Engineer: The target is a STAS/SEC14 domain-containing protein from Polyangium, possibly just one domain of it: MVLVNHPRANEAQTELFVKNLAQVLRSRGGKFALLCDYRGTKELTPKQRKTLADHLAQNIELYRRCAGCAFVADAAFPKGALTAIFWMATPPYPYRVFPDVESAERWALGSLG

The starting binder is an antibody Fv: VH: EVQLQQSGPELVKPGASVKMSCKASGYTFTGYNMHWVKQKPGQGLEWIGYINPYYGIPKYNEKFKGKATLTSDKSSSTAYMELSSLTSEDSAVYYCARGYDDIYWGQGTLVTVSA VL: DIVMTQSPATLSVTPGDRVSLSCRASQSIENDLHWYRQKSHESPRLLIKYAKDLNSGIPSRFSGSGSGSDFTLSINSVEPEDVGVYYCQNLYEVPSTFGSGTKLEIK

Computed backbone of the complex, before any changes:
Amino acid sequence: MVLVNHPRANEAQTELFVKNLAQVLRSRGGKFALLCDYRGTKELTPKQRKTLADHLAQNIELYRRCAGCAFVADAAFPKGALTAIFWMATPPYPYRVFPDVESAERWALGSLG
Amino acid sequence: EVQLQQSGPELVKPGASVKMSCKASGYTFTGYNMHWVKQKPGQGLEWIGYINPYYGIPKYNEKFKGKATLTSDKSSSTAYMELSSLTSEDSAVYYCARGYDDIYWGQGTLVTVSA
Amino acid sequence: DIVMTQSPATLSVTPGDRVSLSCRASQSIENDLHWYRQKSHESPRLLIKYAKDLNSGIPSRFSGSGSGSDFTLSINSVEPEDVGVYYCQNLYEVPSTFGSGTKLEIK
């Protein structure tokens, strides 16, 4: 399972994050699950939404190996941000939003079977 | 450069079906959703749905379920929309668009339903 | 479905005027709103992304404001080429919905 964790990342950190994740996923085989921690995130800017959507769209073959993506978000997270990203590019994996890491991790591990 | 080239105008009779195309170039076709939008003459825009070309799985506006069928062909980078049981209410320009924050629109396909 | 209400339906102006076009959503859509201009016999052109973000290649006289349910497109000095119909679009949920449009005319 690959833990994805940059709460409150800025635009530059978001770009670096997806680049590093792509390198890790290319270097490894097999199925994985993602845990994306957005606690403390109050906004995803238009540039961040584009970066995430482009990354997904351009790497969809890598993400076919993803059994599930658990998002951890508190009440401040913009509810429409994921909808806006997935409007552009549909993820090949199931996903759910959780209020805490423990619930998210449990679901993500269950996705791996 | 991203381009969406749509098929030419269609003159069809009520009750028939029509299938139009949207050929994409300049980007990773299978990575991005392809959206379809209807515009009746002199009227506003209605979202029909999108298709994810990688899986071939469409998502529809409920108003267009049973009317529109969205498909795609990965090998030709082409999305298709078929409209069935045509009536005069289906006479419109139909656009394909890549649903993105740098949104790219096709030039539109005019469908005229006439007895 | 989220209803997008645009006003006015038609706006007649003189070149150089500052204008504001209104779009109201039937519920909060946060900032998930795009603005388009459609010139006669053309496909729509994206002007403003996510309520406020000016799209690449769009003149700086265009700007967007608002969040939640009330949004405004502003043109600080209208030019004759700005004639067309302006649409707002909700991207907050499925189905995506458009406003009925505001027609901008030059006197």
């Amino acid at each position: 399972m690959v833990l994805v964790n940059h709460p409150r990342a800025n635009e530059a950190q978001t770009e670096l994050f997806v680049k590093n994740l792509a390198q890790v996923l290319r270097s490894r085989g097999g199925k994985f699950a993602l845990l994306c921690d957005y606690r403390g995130t109050k906004e995803l800017t238009p540039k961040q939404r584009k970066t995430l959507a482009d990354h997904l769209a351009q790497n969809i073959e890598l993400y076919r190996r993803c059994a599930g993506c658990a998002f951890v978000a508190d009440a401040a997270f913009p509810k429409g941000a994921l909808t806006a990203i997935f409007w552009m590019a549909t993820p090949p994996y199931p996903y759910r939003v959780f209020p805490d890491v423990e619930s998210a991790e449990r679901w993500a591990l269950g996705s791996l079977g | 450069e991203v381009q969406l080239q749509q098929s030419g105008p269609e003159l069809v009779k009520p009750g028939a079906s029509v299938k139009m195309s949207c050929k994409a170039s300049g980007y990773t076709f299978t990575g991005y959703n392809m959206h379809w939008v209807k515009q009746k003459p002199g009227q506003g825009l209605e979202w029909i749905g999108y298709i994810n070309p990688y899986y071939g799985i469409p998502k529809y506006n409920e108003k267009f379920k049973g009317k529109a069928t969205l498909t795609s062909d990965k090998s030709s980078s082409t999305a298709y929309m078929e409209l069935s049981s045509l009536t005069s209410e289906d006479s419109a320009v139909y656009y394909c668009a890549r649903g993105y924050d740098d949104i790219y629109w096709g030039q539109g396909t005019l469908v005229t339903v006439s007895a | 479905d989220i209803v997008m209400t645009q006003s006015p339906a038609t706006l007649s102006v003189t070149p150089g005027d500052r204008v504001s076009l209104s779009c109201r959503a039937s519920q909060s859509i946060e900032n998930d709103l795009h603005w388009y201009r459609q010139k006669s016999h053309e496909s729509p052109r994206l002007l403003i992304k996510y309520a406020k973000d000016l799209n690449s290649g769009i003149p700086s006289r265009f700007s967007g404001s608002g969040s939640g349910s009330d949004f405004t497109l502003s043109i600080n000095s209208v030019e004759p080429e700005d004639v067309g119909v302006y649409y707002c679009q909700n991207l907050y949920e499925v189905p995506s919905t458009f406003g009925s449009g505001t027609k901008l005319e030059i006197k």

Where do they meet?

Analyst: The heavy chain faces the target's helical K50 to R64 stretch and the loop around T90. The light chain covers P46, R49 and P78 to A84, and both chains surround W87. Binder residues carry H: or L:, numbered sequentially along each chain, and target residues have no prefix. All structures and binding changes here are computed, not measured.

Engineer: Is H:Y32→K with H:Y50→P enhancing, neutral or detrimental?

Analyst: Detrimental to predicted affinity, so the starting design remains the template, our best so far. In CDR-H1, H:Y32 hydrogen-bonds to D54 and Q58 and rests against A57, whereas lysine only grazes M88. In CDR-H2, proline gives up a faint contact with T90. Losing the H:Y32 bonds is a plausible cause, but either mutation could contribute.

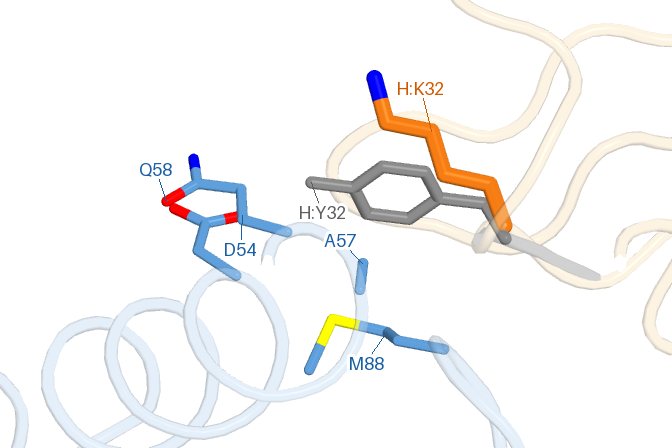
H:Y32→K near D54, A57, Q58 and M88, with the old side chain gray, the new one orange and target residues blue. In every panel, a dashed line is a polar contact in that particular model; the discussion ignores those that don't recur across predictions.

Engineer: Should I prioritize H:D102→G?

Analyst: No particular reason to; predicted binding is about the same, and the template stays. This CDR-H3 aspartate forms a salt bridge with K50, which glycine cannot. A new backbone hydrogen bond between H:G99 and M88 may compensate, or the bridge may be worth little.

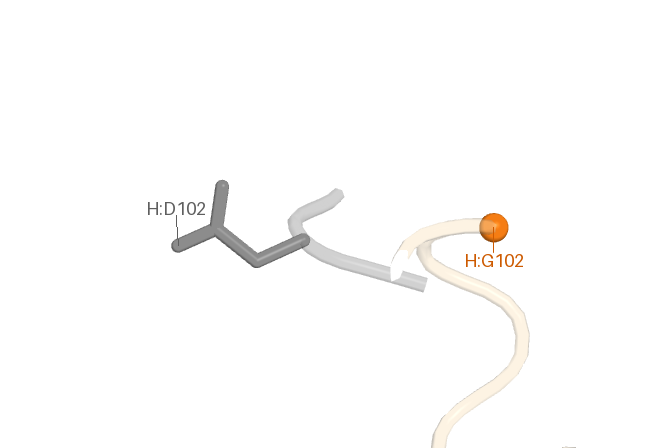
H:D102→G, with the old binder laid onto the new pose and no target residue close enough to draw.

Engineer: Does H:H35→D with H:N52→S strengthen binding?

Analyst: No, modelled binding hardly moves, and neither is kept. In CDR-H1, H:H35 lies against W87 and hydrogen-bonds to its backbone; aspartate loses the packing but still bonds to that residue. In CDR-H2, the shorter serine retains only a trace of the contact H:N52 makes with T90. Together, these small polar replacements seem tolerated.

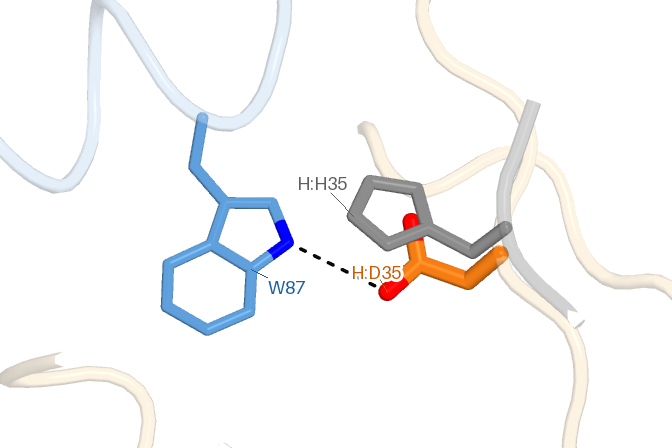
H:H35→D beside target W87.

Engineer: How should the mutant with H:N33→M and H:G99→W rank against the template?

Analyst: Far below it in predicted binding. H:N33, in CDR-H1, hydrogen-bonds to T90 and to the backbone of F86, W87 and M88, while H:G99, in CDR-H3, just brushes W87 and M88. The mutant has no reliable placement, so its contacts are unknown. Methionine lacks asparagine's bonding amide and tryptophan may be too bulky, but the two effects can't be separated.

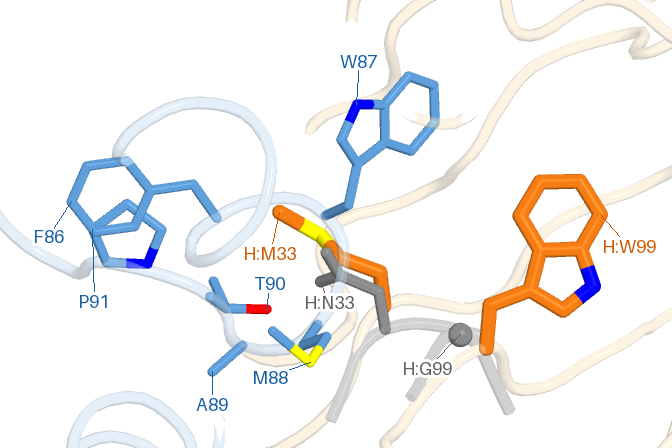
H:N33→M and H:G99→W with the target stretch from F86 to P91.

Engineer: What happens if we go with H:Y100→D and H:D101→E?

Analyst: Predicted binding improves, and this mutant becomes the template. In CDR-H3, H:Y100 hydrogen-bonds to K50 and D54. Aspartate instead forms a salt bridge with K50 and contacts M88, though it sits near the like-charged D54. H:E101 lies against K50 just as H:D101 does. Elsewhere, H:N33 gains contact with A89 and H:N52 loses its packing against T90. Charge pairing with K50 may outweigh the repulsion, although neither mutation is tested alone.

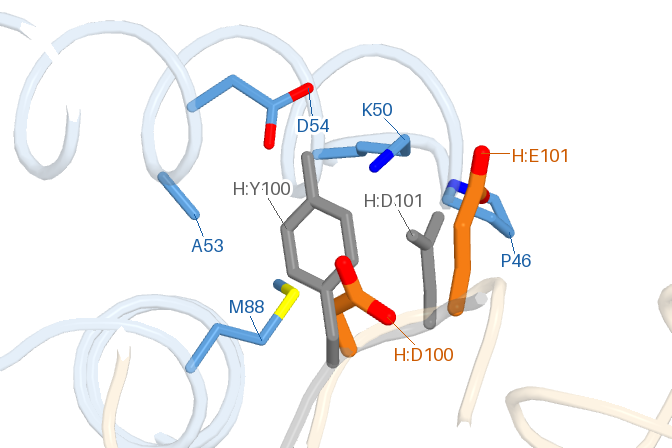
H:Y100→D and H:D101→E near target P46, K50, D54 and M88.

Engineer: True or false: the mutant with H:Y54→L and L:E93→D binds less tightly than the new template.

Analyst: True, and the predicted drop is large, so both are discarded. H:Y54, in CDR-H2, leans on I60 and hydrogen-bonds to R64, while L:E93, in CDR-L3, scarcely reaches T83. The mutant's pose is too uncertain to read. Leucine lacks tyrosine's ring and hydroxyl, which could matter, but the light-chain mutation may share the blame.

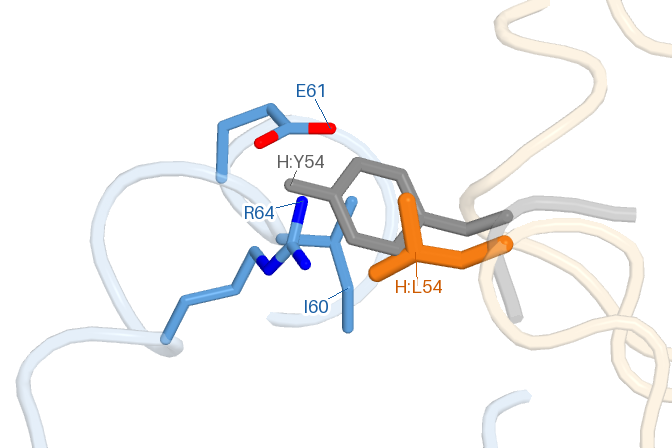
H:Y54→L beside target I60, E61 and R64.

Engineer: How would you classify H:G31→D with L:E93→S?

Analyst: Strongly detrimental in the prediction, so the template stands. H:G31, in CDR-H1, lightly touches A57, I60 and A89, and L:E93 has only its glancing contact with T83. Again, no dependable pose emerges. Aspartate might crowd a spot that suits glycine. However, both mutants that replace L:E93 fare badly, so that glutamate may matter more than its contacts suggest.

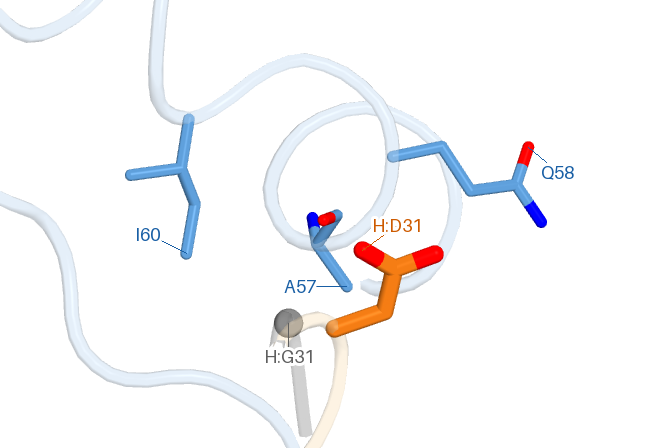
H:G31→D near target A57, Q58 and I60, with the mutant laid onto the earlier design's pose.

Engineer: Does L:D53→Y deserve priority when I choose binders to make?

Analyst: Yes, computed binding rises, and it joins the template. This CDR-L2 aspartate sits against P46. Tyrosine keeps that contact and adds a hydrogen bond to E43, while neighbouring L:K52 gains a salt bridge with E43. Aromatic rings pack well against proline, and removing a negative charge probably makes the target's glutamate easier to approach.

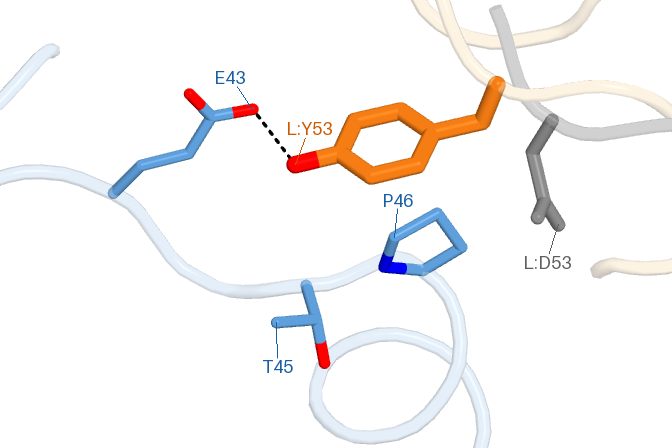
L:D53→Y beside target E43, T45 and P46.

Engineer: Does L:D32→L strengthen binding?

Analyst: No, it is expected to stay about the same, so the aspartate remains. In CDR-L1, L:D32 forms a salt bridge with R49 and touches G80. Leucine trades the bridge for packing against T83 as well as G80, while L:E30 and L:Y92 lose contacts along P78 to G80. The nonpolar contact may roughly offset those losses.

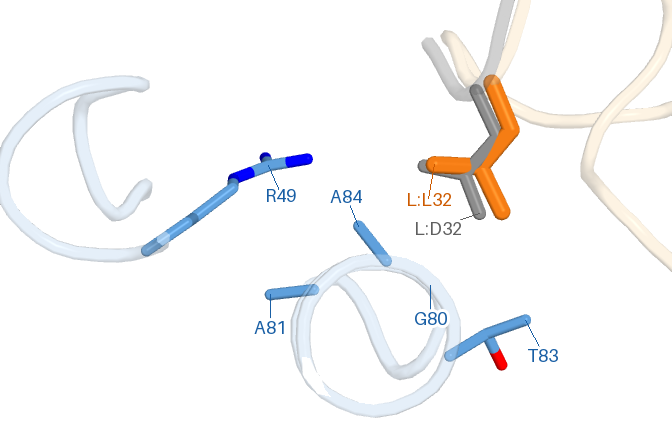
L:D32→L among target R49, G80, A81, T83 and A84.

Engineer: Where does L:V94→L rank against the template?

Analyst: Level with it in predicted binding, and it isn't adopted. In the template, this CDR-L3 valine only skims W87. The longer leucine packs against the tryptophan, but the added contact brings no evident benefit.

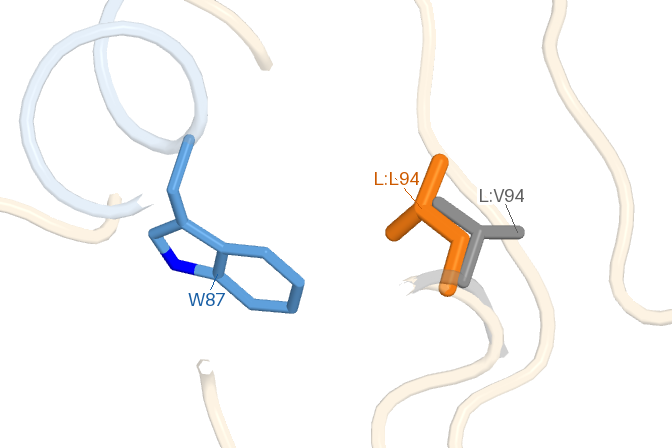
L:V94→L beside target W87.

Engineer: What happens to binding with H:G99→M?

Analyst: Nothing really, according to the prediction, so glycine stays. Both residues make only marginal contact with M88, although in the mutant H:Y50 gains packing against W87 and L:L91 a backbone hydrogen bond to it. The position apparently accommodates a long, flexible side chain, which leaves open whether rigid tryptophan fits.

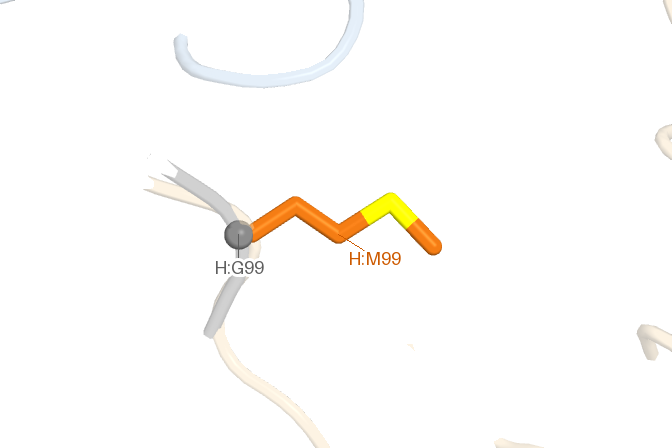
H:G99→M, with no target residue close enough to draw.

Engineer: True or false: H:Y32→R binds less tightly than the template.

Analyst: True, by a wide predicted margin, and it is dropped. Tyrosine hydrogen-bonds to D54 and Q58 and lies against D54 and A57. Arginine forms a salt bridge with D54 and contacts M88, but brings positive charge near K50. H:N33 and H:Y54 also lose contacts. Taken with the earlier lysine mutant, this suggests that a flexible cation is a poor substitute for tyrosine's ring and hydroxyl here.

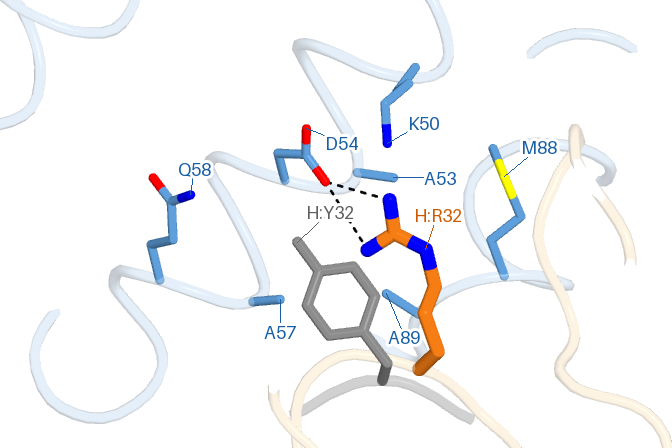
H:Y32→R among target K50, D54, A57, Q58 and M88.

Engineer: Classify H:T28→K with L:L91→T: enhancing, neutral or detrimental?

Analyst: Neutral for modelled affinity, so neither carries forward. H:T28, in CDR-H1, has no consistent contact, whereas lysine reaches Q58, bonds to its backbone and forms a salt bridge with E61. In CDR-L3, threonine sits against W87 as leucine does. The contacts don't explain the lack of gain; the two mutations could be cancelling out.

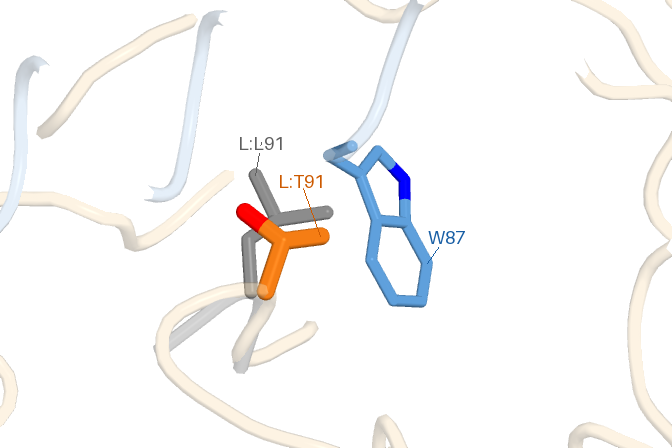
L:L91→T beside target W87.

Engineer: Should I prioritize H:T30→I with H:Y50→G?

Analyst: No, predicted binding falls sharply, so keep the template. In CDR-H1, isoleucine loses threonine's slight touch on A57. H:Y50 hydrogen-bonds to T90 in this template, and glycine loses that bond. The salt bridge between L:K52 and E43 also disappears. Both mutants lacking H:Y50 do worse, hinting that it supports the interface, though each carries a second mutation.

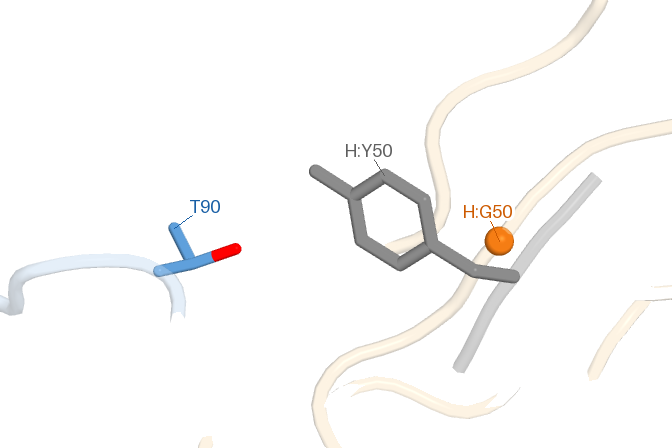
H:Y50→G beside target T90.

Engineer: Does H:G99→S with L:D32→V strengthen binding?

Analyst: Yes, it is predicted to, and both enter the template. Serine only brushes W87 and M88, little more than glycine does. Valine gives up the R49 salt bridge and nestles against G80 and A84. H:D100 gains packing against K50 and L:Y92 against K79, while hydrogen bonds from L:E30 to K79 and L:Y53 to E43 are lost. Since leucine is neutral at L:32, compact valine may fit these small target residues better, or the gain may come from serine.

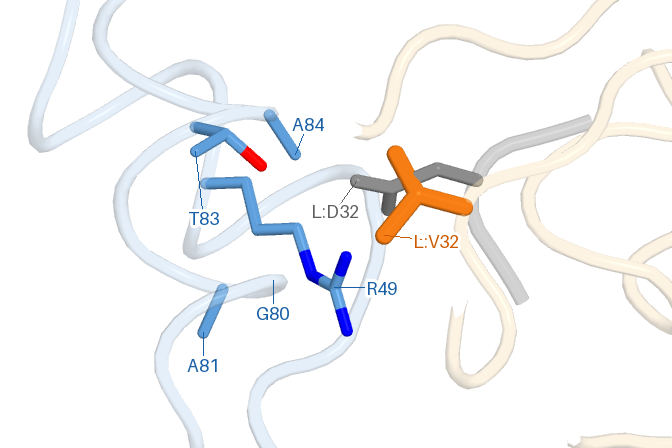
L:D32→V among target R49, G80, A81, T83 and A84.

Engineer: Which design comes out best overall?

Analyst: The one carrying H:G99→S, H:Y100→D, H:D101→E, L:D32→V and L:D53→Y. Its predicted binding is far better than the starting design's, and its interface is modelled with confidence: VH: EVQLQQSGPELVKPGASVKMSCKASGYTFTGYNMHWVKQKPGQGLEWIGYINPYYGIPKYNEKFKGKATLTSDKSSSTAYMELSSLTSEDSAVYYCARSDEDIYWGQGTLVTVSA VL: DIVMTQSPATLSVTPGDRVSLSCRASQSIENVLHWYRQKSHESPRLLIKYAKYLNSGIPSRFSGSGSGSDFTLSINSVEPEDVGVYYCQNLYEVPSTFGSGTKLEIK

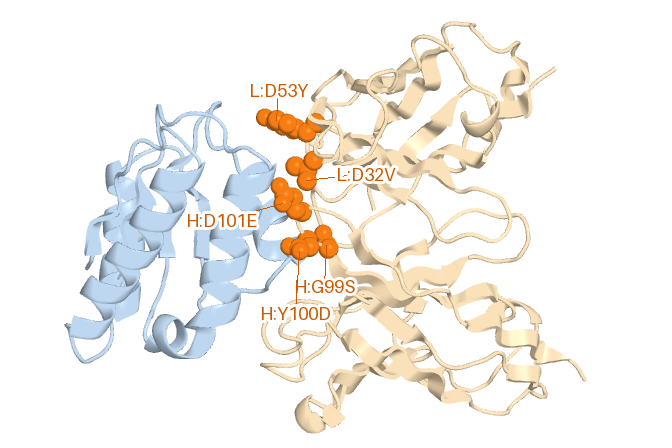
The whole final complex, with the target pale blue, the binder pale orange and side chains that differ from the start as orange spheres.

Engineer: So what does this target want from a binder?

Analyst: The predictions favor keeping W87 enclosed by H:H35, H:W47, L:L91 and L:S96, with the amide of H:N33 bonding to the nearby target backbone. They favor tyrosine at H:32, against D54, A57 and Q58, and at L:53, against P46, with L:K52 pairing with E43. On evidence from paired mutations, they also favor tyrosines at H:50 and H:54, acidic side chains at H:100 and H:101 facing K50, and serine at H:99 together with a compact nonpolar residue at L:32.

They argue against positive charge at H:32 and, less certainly, against replacing H:G31, H:N33 or L:E93 or putting tryptophan at H:99. Extra contacts alone are a poor guide: more packing against W87 leaves predicted binding level, and a new salt bridge can accompany a gain, no change or a large loss.